User: What is the target, and where is the site?

Expert: It is the mono-oxygenase ydhR from Alphaproteobacteria. The site spans two helical stretches and their neighbouring loops. Every structure and effect here comes from structure prediction, with no binding measured.

User: These are the sequences, numbered sequentially rather than by an antibody scheme.

Target: MILEMVSFERPEGFSDADLLEDARSTVAKWRADPDLIRKHFARAEDGTIAGIYLWPDRAAAERAHDAEWVERFRARTGRTPRFAYFDIFMLIDNTADSVEEFPLD

Starting nanobody: QVQLVESGGGLVQAGDSLTLSCAASGRTDSIYLMGWFRQHPGKEREFVASIRLRDGGTYYADSVKGRFTISRDDVKNMVYLQMNSLKPEDTAVYYCAAEPPGKDGIFYDIEFYWGQGTQVTVSS

Computed backbone of the complex, before any changes:
Amino acid sequence: MILEMVSFERPEGFSDADLLEDARSTVAKWRADPDLIRKHFARAEDGTIAGIYLWPDRAAAERAHDAEWVERFRARTGRTPRFAYFDIFMLIDNTADSVEEFPLD
Amino acid sequence: QVQLVESGGGLVQAGDSLTLSCAASGRTDSIYLMGWFRQHPGKEREFVASIRLRDGGTYYADSVKGRFTISRDDVKNMVYLQMNSLKPEDTAVYYCAAEPPGKDGIFYDIEFYWGQGTQVTVSS
């Protein structure tokens, strides 16, 4: 299981309300994704914007965010997204009353 | 629904200038963004420059900042790429692209309309 963080500077002229409306527009797409386990749309205290994704593996993340996706993102926003990947080896989910462990390779 | 036709490619020498043109036709009243991408031999297409048609905001890839300028002619539905101080590494097929009608968004990703491409070759 992998956590992917995709972060970027706020595009010029986008308010918090604009970000929320844009995120809403993607809900149908993400709910239909067979690989996506969870997504958070987040703003850091310094104003950095992030999508935080939980995927079953790295290949699922890379299918969602391939090189052409990055170039379209640059064209739409003028920003270059940054990617960070974390191999999840344990998950505690009190809402689901669960503890799961995952092999590290 | 939108057709894009590039022109102005060719063979030039390093240090030369060249202007690419893109004519948009069809449902152009619904285009939100137009831009230029390029594809080097054996590589994937990369972003070069874009312009938002509502407010004229422009974006550039770092590799072309200060050398390339994107502009538009609203009357003719034309977008131009002025390429100055051309280098051999600028050799590529250049594609015009347009974002289809819909949402002006950051998170919303949708496939672009693409032109056929025009070859730019910069000899040393």
């Amino acid at each position: 299981m992998i956590l992917e963080m995709v972060s970027f500077e706020r595009p010029e002229g986008f308010s918090d309300a604009d970000l929320l409306e844009d995120a809403r527009s993607t809900v149908a797409k993400w709910r239909a994704d067979p690989d996506l386990i969870r997504k958070h749309f987040a703003r850091a205290e310094d104003g950095t914007i992030a999508g935080i994704y939980l995927w079953p593996d790295r290949a699922a993340a890379e299918r969602a965010h391939d090189a052409e996706w990055v170039e379209r993102f640059r064209a739409r926003t003028g920003r270059t997204p940054r990617f960070a990947y974390f191999d999840i080896f344990m998950l505690i989910d009190n809402t689901a009353d669960s503890v799961e462990e995952f092999p590290l390779d | 629904q939108v057709q894009l036709v590039e022109s102005g490619g060719g063979l030039v020498q390093a240090g030369d200038s060249l202007t690419l043109s893109c004519a948009a036709s069809g449902r152009t009243d619904s285009i939100y963004l137009m831009g230029w991408f390029r594809q080097h031999p054996g590589k994937e297409r990369e972003f070069v420059a874009s312009i938002r048609l509502r407010d004229g905001g422009t974006y550039y890839a770092d590799s072309v900042k200060g050398r390339f300028t994107i502009s538009r002619d609203d009357v003719k539905n034309m977008v131009y790429l002025q390429m100055n101080s051309l280098k051999p590494e600028d050799t590529a097929v250049y594609y015009c692209a347009a974002e289809p009608p819909g949402k002006d968004g950051i998170f919303y990703d949708i496939e672009f309309y693409w032109g056929q491409g025009t070859q730019v070759t910069v000899s040393s």

The mutations are all in the nanobody, and each candidate is built on the running best. What about isoleucine 106 to arginine, phenylalanine 107 to asparagine and phenylalanine 112 to glutamate?

Expert: In CDR3, Ile106 and Phe107 pack into a hydrophobic target patch including Phe8, Leu19 and Phe41, while Phe112 lies on target Arg72 and Ala75. The result is a large predicted loss. No reliable pose emerges, perhaps because so much nonpolar surface turns polar at once.

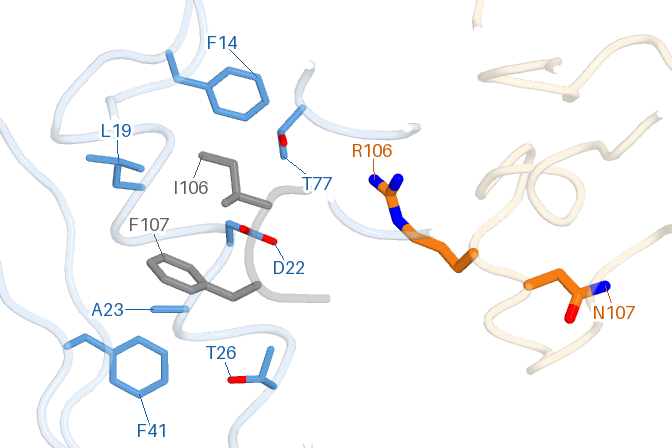
Isoleucine 106 to arginine and phenylalanine 107 to asparagine near target Phe14, Leu19 and Phe41, with old side chains gray, new ones orange and target residues blue. Throughout, dashed lines are the polar contacts of just the one model drawn; the text follows the consensus of the predictions, so the two can differ.

User: And leucine 33 to glycine, phenylalanine 107 to tyrosine and aspartate 109 to asparagine?

Expert: Leu33, in CDR1, rests on target Ala75, Phe107 occupies the patch, and Asp109 forms salt bridges with target Arg72 and Arg76. The set is predicted to be severely damaging. The binding mode becomes uncertain, and lost packing or lost charge could each contribute.

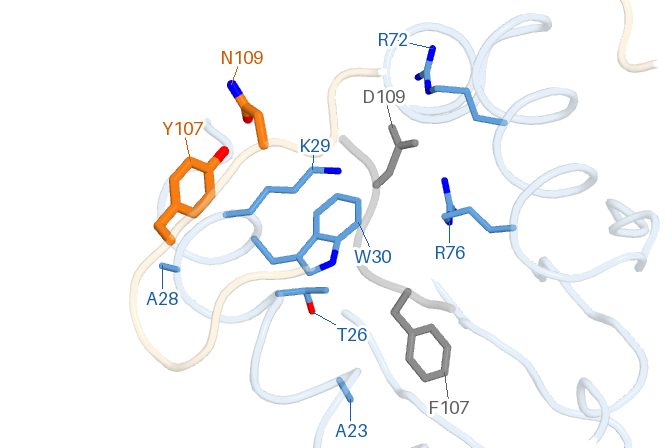
Phenylalanine 107 to tyrosine and aspartate 109 to asparagine near target Ala23, Arg72 and Arg76.

User: What does leucine 33 to tryptophan do alone?

Expert: It replaces the residue on target Ala75, at a large predicted loss. No dependable pose remains, probably because the indole is too bulky to sit against that helix.

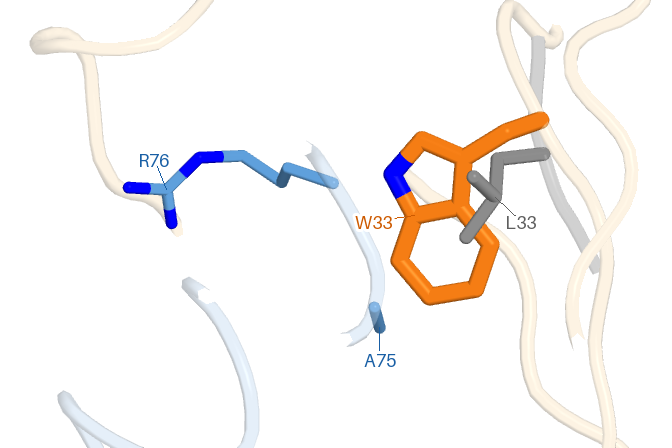
Leucine 33 to tryptophan beside target Ala75 and Arg76.

User: How about leucine 33 to glycine, aspartate 104 to asparagine and phenylalanine 107 to glutamate?

Expert: Leu33 and Phe107 make the packing contacts described, and Asp104 only grazes target Phe14. This candidate is predicted to be heavily damaging. With no trustworthy pose, the cause cannot be assigned to one mutation.

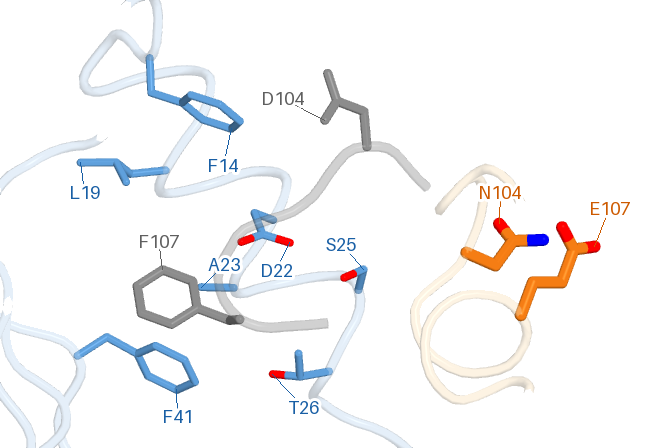
Phenylalanine 107 to glutamate and aspartate 104 to asparagine near target Phe14, Leu19 and Asp22.

User: And phenylalanine 107 to tyrosine by itself?

Expert: The original ring sits among target Leu19, Ala23, Phe41 and Ile49. The mutation is predicted to be tolerated, though not kept. The pose shifts: Tyr107 just brushes target Ser25 and Thr26, and the binder's Ile106 leaves target Phe8, Pro11 and Phe14. The patch may matter less than it looks.

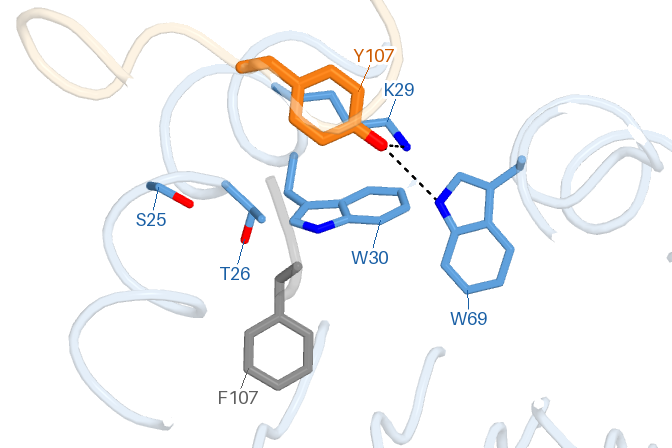
Phenylalanine 107 to tyrosine near target Ser25 and Thr26.

User: What about phenylalanine 107 to aspartate?

Expert: That exchanges the same packed ring for a charge, with essentially no predicted change. Asp107 makes no lasting contact, and the binder's Ile106 again loses some packing. The ring appears dispensable, and the starting design stays the running best.

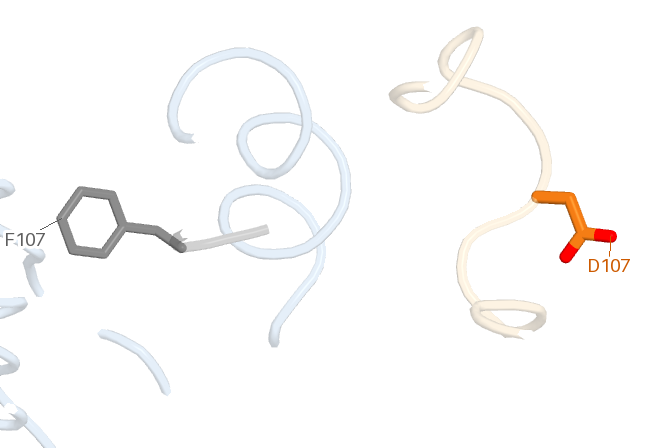
Phenylalanine 107 to aspartate, with no target residue close enough to draw.

User: What happens with glycine 57 to phenylalanine?

Expert: Gly57, in CDR2, has no stable target contact. The mutation is predicted to be advantageous and joins the running best. Phe57 packs on target Glu12, and the binder's Gly105 gains a backbone hydrogen bond to target Arg76. The ring probably extends the interface onto a loop that glycine cannot reach.

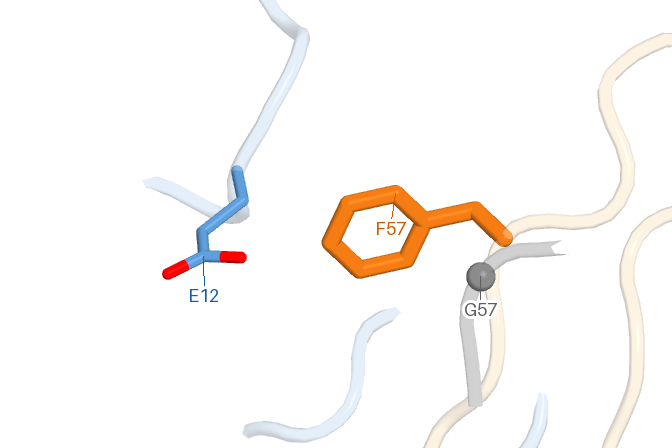
Glycine 57 to phenylalanine beside target Glu12.

User: And phenylalanine 112 to lysine?

Expert: Phe112 covers target Arg72 and Ala75, and replacing it brings a large predicted loss. The complex has no convincing pose. Lysine likely sacrifices flat packing while putting a positive charge beside the arginine.

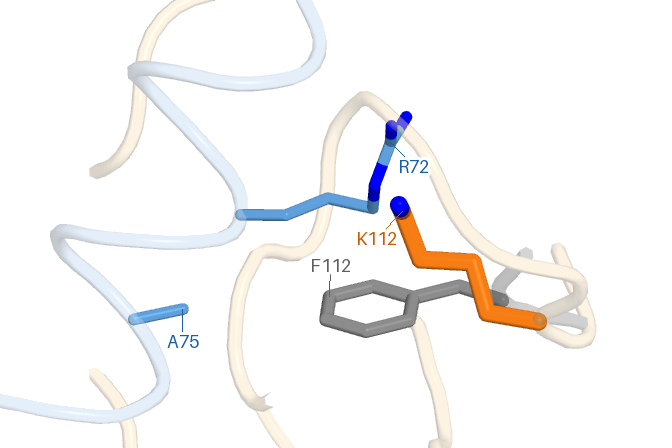
Phenylalanine 112 to lysine beside target Arg72 and Ala75.

User: How do leucine 33 to methionine, isoleucine 106 to leucine and isoleucine 110 to threonine fare?

Expert: Leu33 touches target Ala75, Ile106 fills the patch, and Ile110 skims target Arg72. Together the mutations are predicted to be damaging. Leu106 keeps similar packing, but Met33 hardly reaches Ala75, and the binder's Glu111 loses its salt bridge to Arg72. A looser hold on that helix may explain it.

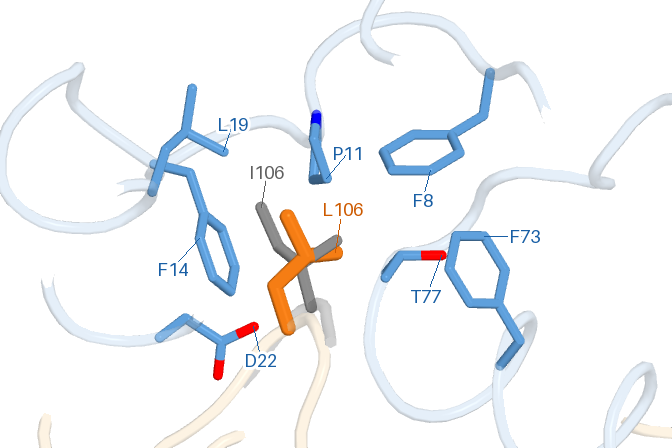
Isoleucine 106 to leucine among target Phe8, Pro11, Phe14 and Phe73.

User: What about leucine 33 to glycine, arginine 52 to isoleucine and phenylalanine 57 to glycine?

Expert: Leu33 meets target Ala75, Arg52 lightly touches target Glu12 and Phe14, and Phe57 packs on Glu12. The predicted loss is large. No clear pose survives, plausibly because support goes from helix and loop together.

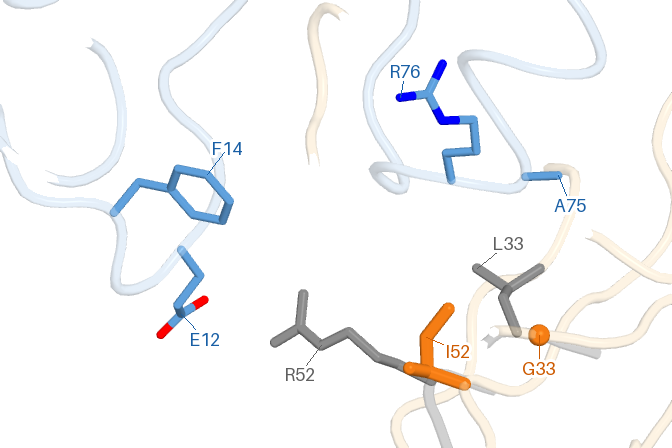
Arginine 52 to isoleucine and leucine 33 to glycine near target Glu12, Phe14 and Ala75.

User: And arginine 52 to valine, tyrosine 59 to lysine and phenylalanine 107 to tryptophan?

Expert: Arg52 borders the Glu12 loop of the target, Tyr59 lies across target Arg76, Thr77 and Gly78, and Phe107 sits in the patch. The combination is predicted to be strongly damaging. The pose is unresolved, and any of these mutations could be responsible.

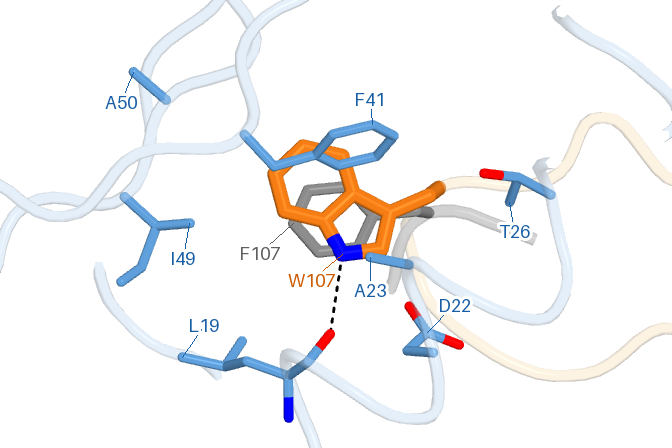
Phenylalanine 107 to tryptophan near target Leu19, Phe41 and Ile49.

User: What does tyrosine 59 to leucine do?

Expert: Tyr59 covers the end of the target helix around Arg76. Changing it gives a predicted loss. Leu59 keeps target Thr77 and Gly78 but not Arg76, and the binder's Leu33 and Phe112 both slip off target Ala75. The broad ring seems to help seat the whole face.

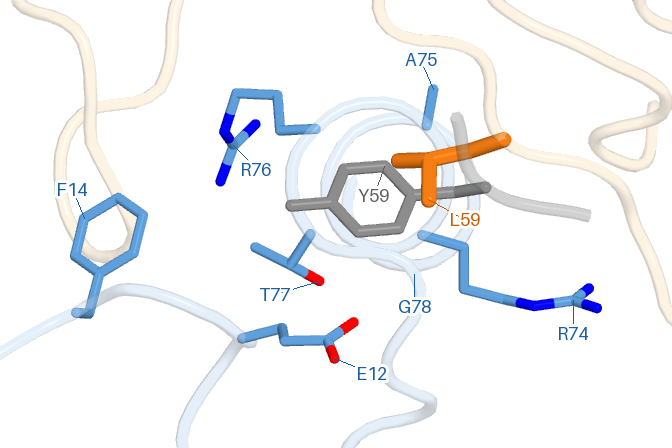
Tyrosine 59 to leucine near target Arg76, Thr77 and Gly78.

User: How about aspartate 104 to valine, isoleucine 106 to valine and tyrosine 108 to asparagine?

Expert: Asp104 grazes target Phe14 and Asp22, Ile106 fills the patch, and Tyr108 packs on target Ser25 and Thr26. These are predicted to be tolerated, and the running best stands. Val106 still packs and Asn108 hydrogen-bonds to Ser25, perhaps offsetting contacts lost by the binder's Leu33 and Lys103.

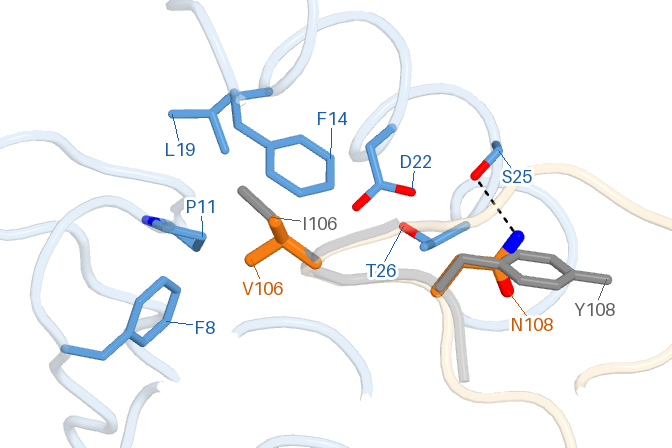
Isoleucine 106 to valine and tyrosine 108 to asparagine near target Phe14, Ser25 and Thr26.

User: And isoleucine 106 to leucine, tyrosine 108 to isoleucine and phenylalanine 112 to histidine?

Expert: The originals contact the patch, target Ser25 and target Arg72, respectively. A large predicted loss follows, with no credible pose. His112 is a suspect, given the lysine result there, but it is not tested alone.

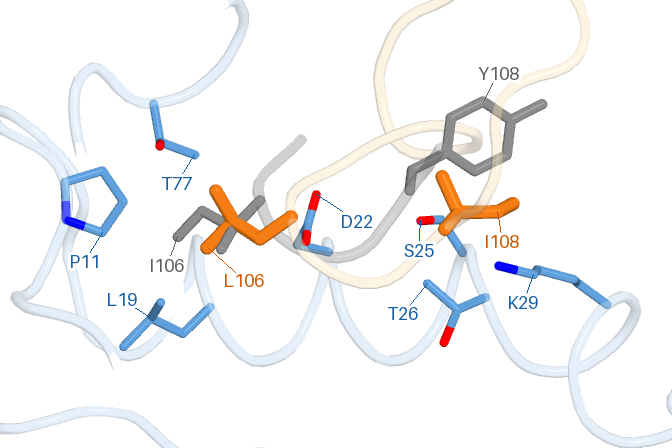
Isoleucine 106 to leucine and tyrosine 108 to isoleucine near target Leu19, Ser25 and Thr26.

User: What of leucine 33 to valine, glycine 105 to serine and phenylalanine 112 to tyrosine?

Expert: Leu33 and Phe112 both touch target Ala75, and Gly105's backbone bonds to target Arg76. The set is predicted to be very damaging. Its pose is uncertain, possibly because even modest changes disturb a close fit to this helix.

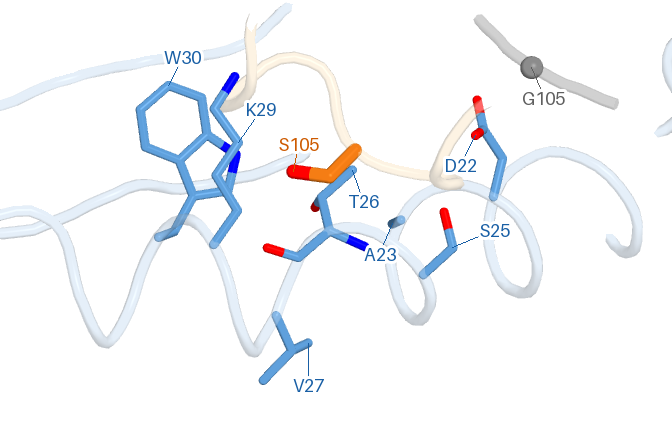
Glycine 105 to serine near target Asp22, Ser25 and Thr26.

User: And arginine 54 to lysine, proline 100 to leucine and isoleucine 106 to leucine?

Expert: Arg54 and Pro100 have no regular target contact, while Ile106 sits in the patch. This is a predicted gain, and all three enter the running best. The pose shifts, Lys54 forms a salt bridge with target Asp18, and neither new leucine holds a contact. The binder's Leu33, Phe37 and Ile110 gain packing on target Arg76, Arg72 and Ser25, respectively, while several CDR3 contacts go. The reseating may be what helps, but no single mutation can take the credit.

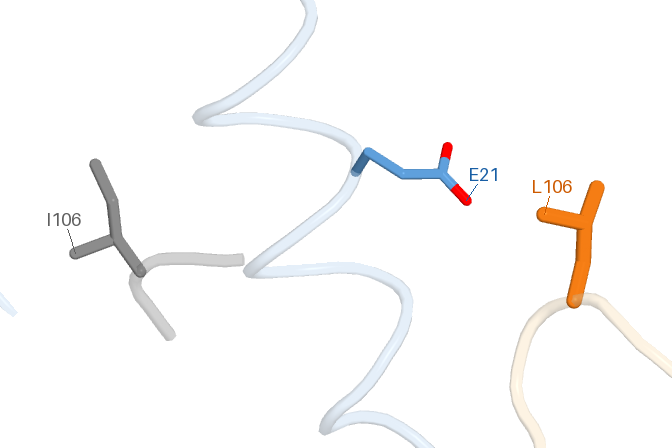
Isoleucine 106 to leucine near target Glu21.

User: How about leucine 33 to methionine, proline 101 to serine and isoleucine 110 to threonine?

Expert: Leu33 now packs on target Ala75 and Arg76, Pro101 has no stable contact, and Ile110 meets target Ser25. The predicted effect is neutral, so nothing is carried forward. Met33 keeps Ala75 and Thr110 keeps Ser25, which is apparently enough.

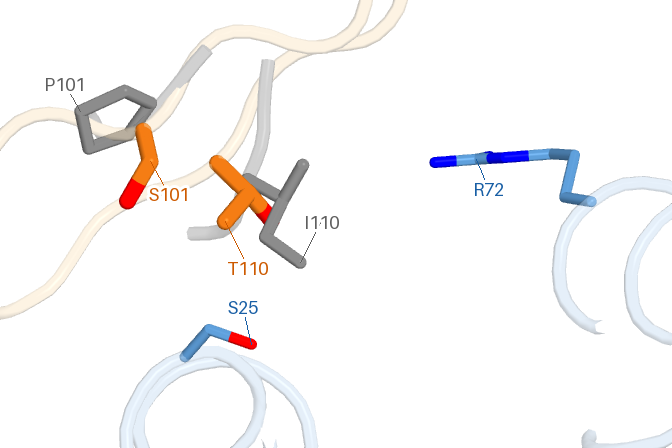
Isoleucine 110 to threonine and proline 101 to serine near target Ser25 and Arg72.

User: And leucine 33 to methionine, leucine 53 to phenylalanine and proline 101 to serine?

Expert: Of these, only Leu33 steadily touches the target, at Ala75 and Arg76. The candidate is predicted to be damaging. Met33 keeps both contacts and the binder's Glu99 gains a salt bridge to Arg76, so contacts do not explain it. Comparison with the previous candidate casts suspicion on Phe53, though position 110 also differs.

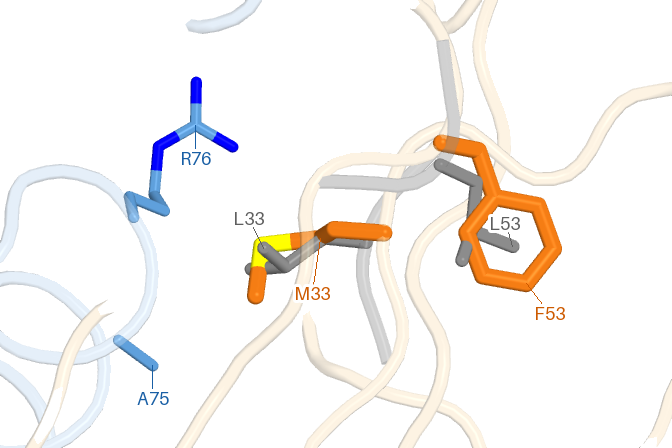
Leucine 33 to methionine and leucine 53 to phenylalanine near target Ala75 and Arg76.

User: What about isoleucine 110 to threonine alone?

Expert: Ile110 rests on target Ser25. The mutation is predicted to be tolerated but is not adopted. Thr110 makes the same contact, probably because its branched shape is similar.

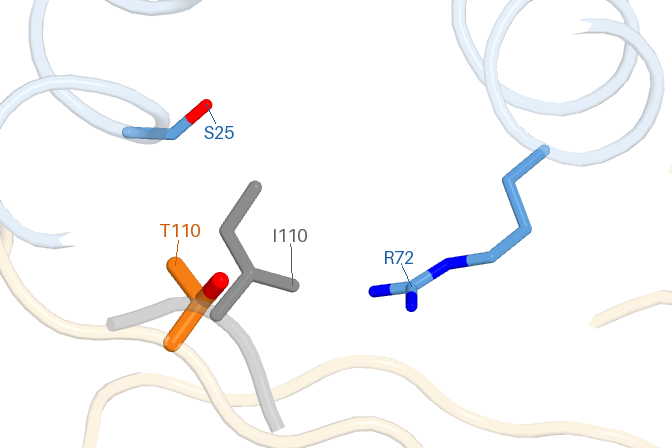
Isoleucine 110 to threonine near target Ser25 and Arg72.

User: Which design is best overall?

Expert: The one carrying Lys54, Phe57, Leu100 and Leu106. It represents a large predicted gain over the start, with a moderately confident interface.

Final nanobody: QVQLVESGGGLVQAGDSLTLSCAASGRTDSIYLMGWFRQHPGKEREFVASIRLKDGFTYYADSVKGRFTISRDDVKNMVYLQMNSLKPEDTAVYYCAAELPGKDGLFYDIEFYWGQGTQVTVSS

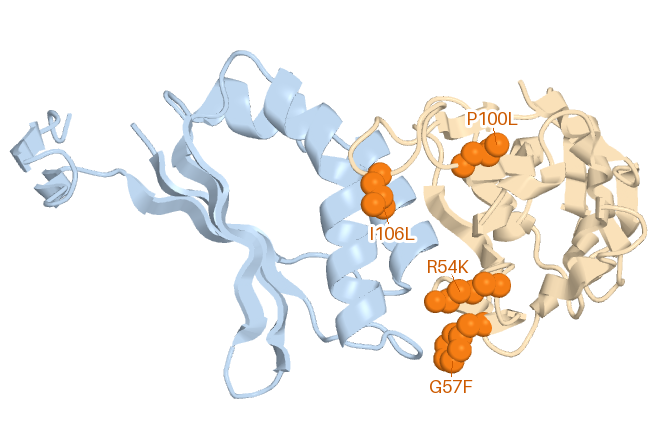
The whole final complex, with the target pale blue, the binder pale orange and side chains that differ from the start as orange spheres.

User: What does this target want from a binder?

Expert: The predictions favor a close fit to target Glu71 through Gly78, centred on Ala75. The binder supplies a medium-sized nonpolar side chain at 33, framework rings at 37 and 47, a hydrogen bond from Ser50, tyrosine at 59 and phenylalanine at 112. They also favor a ring at binder position 57 against target Glu12. Binder Lys54 and Glu99 pair with target Asp18 and Arg72, though neither bridge is tested alone.

Binder positions 106, 107 and 110 look more forgiving, and filling the hydrophobic patch appears optional. The predictions argue against tryptophan at 33, leucine at 59 and lysine at 112. Glycine or valine at 33 and other replacements at 112 also fare badly, but that evidence comes only from combinations.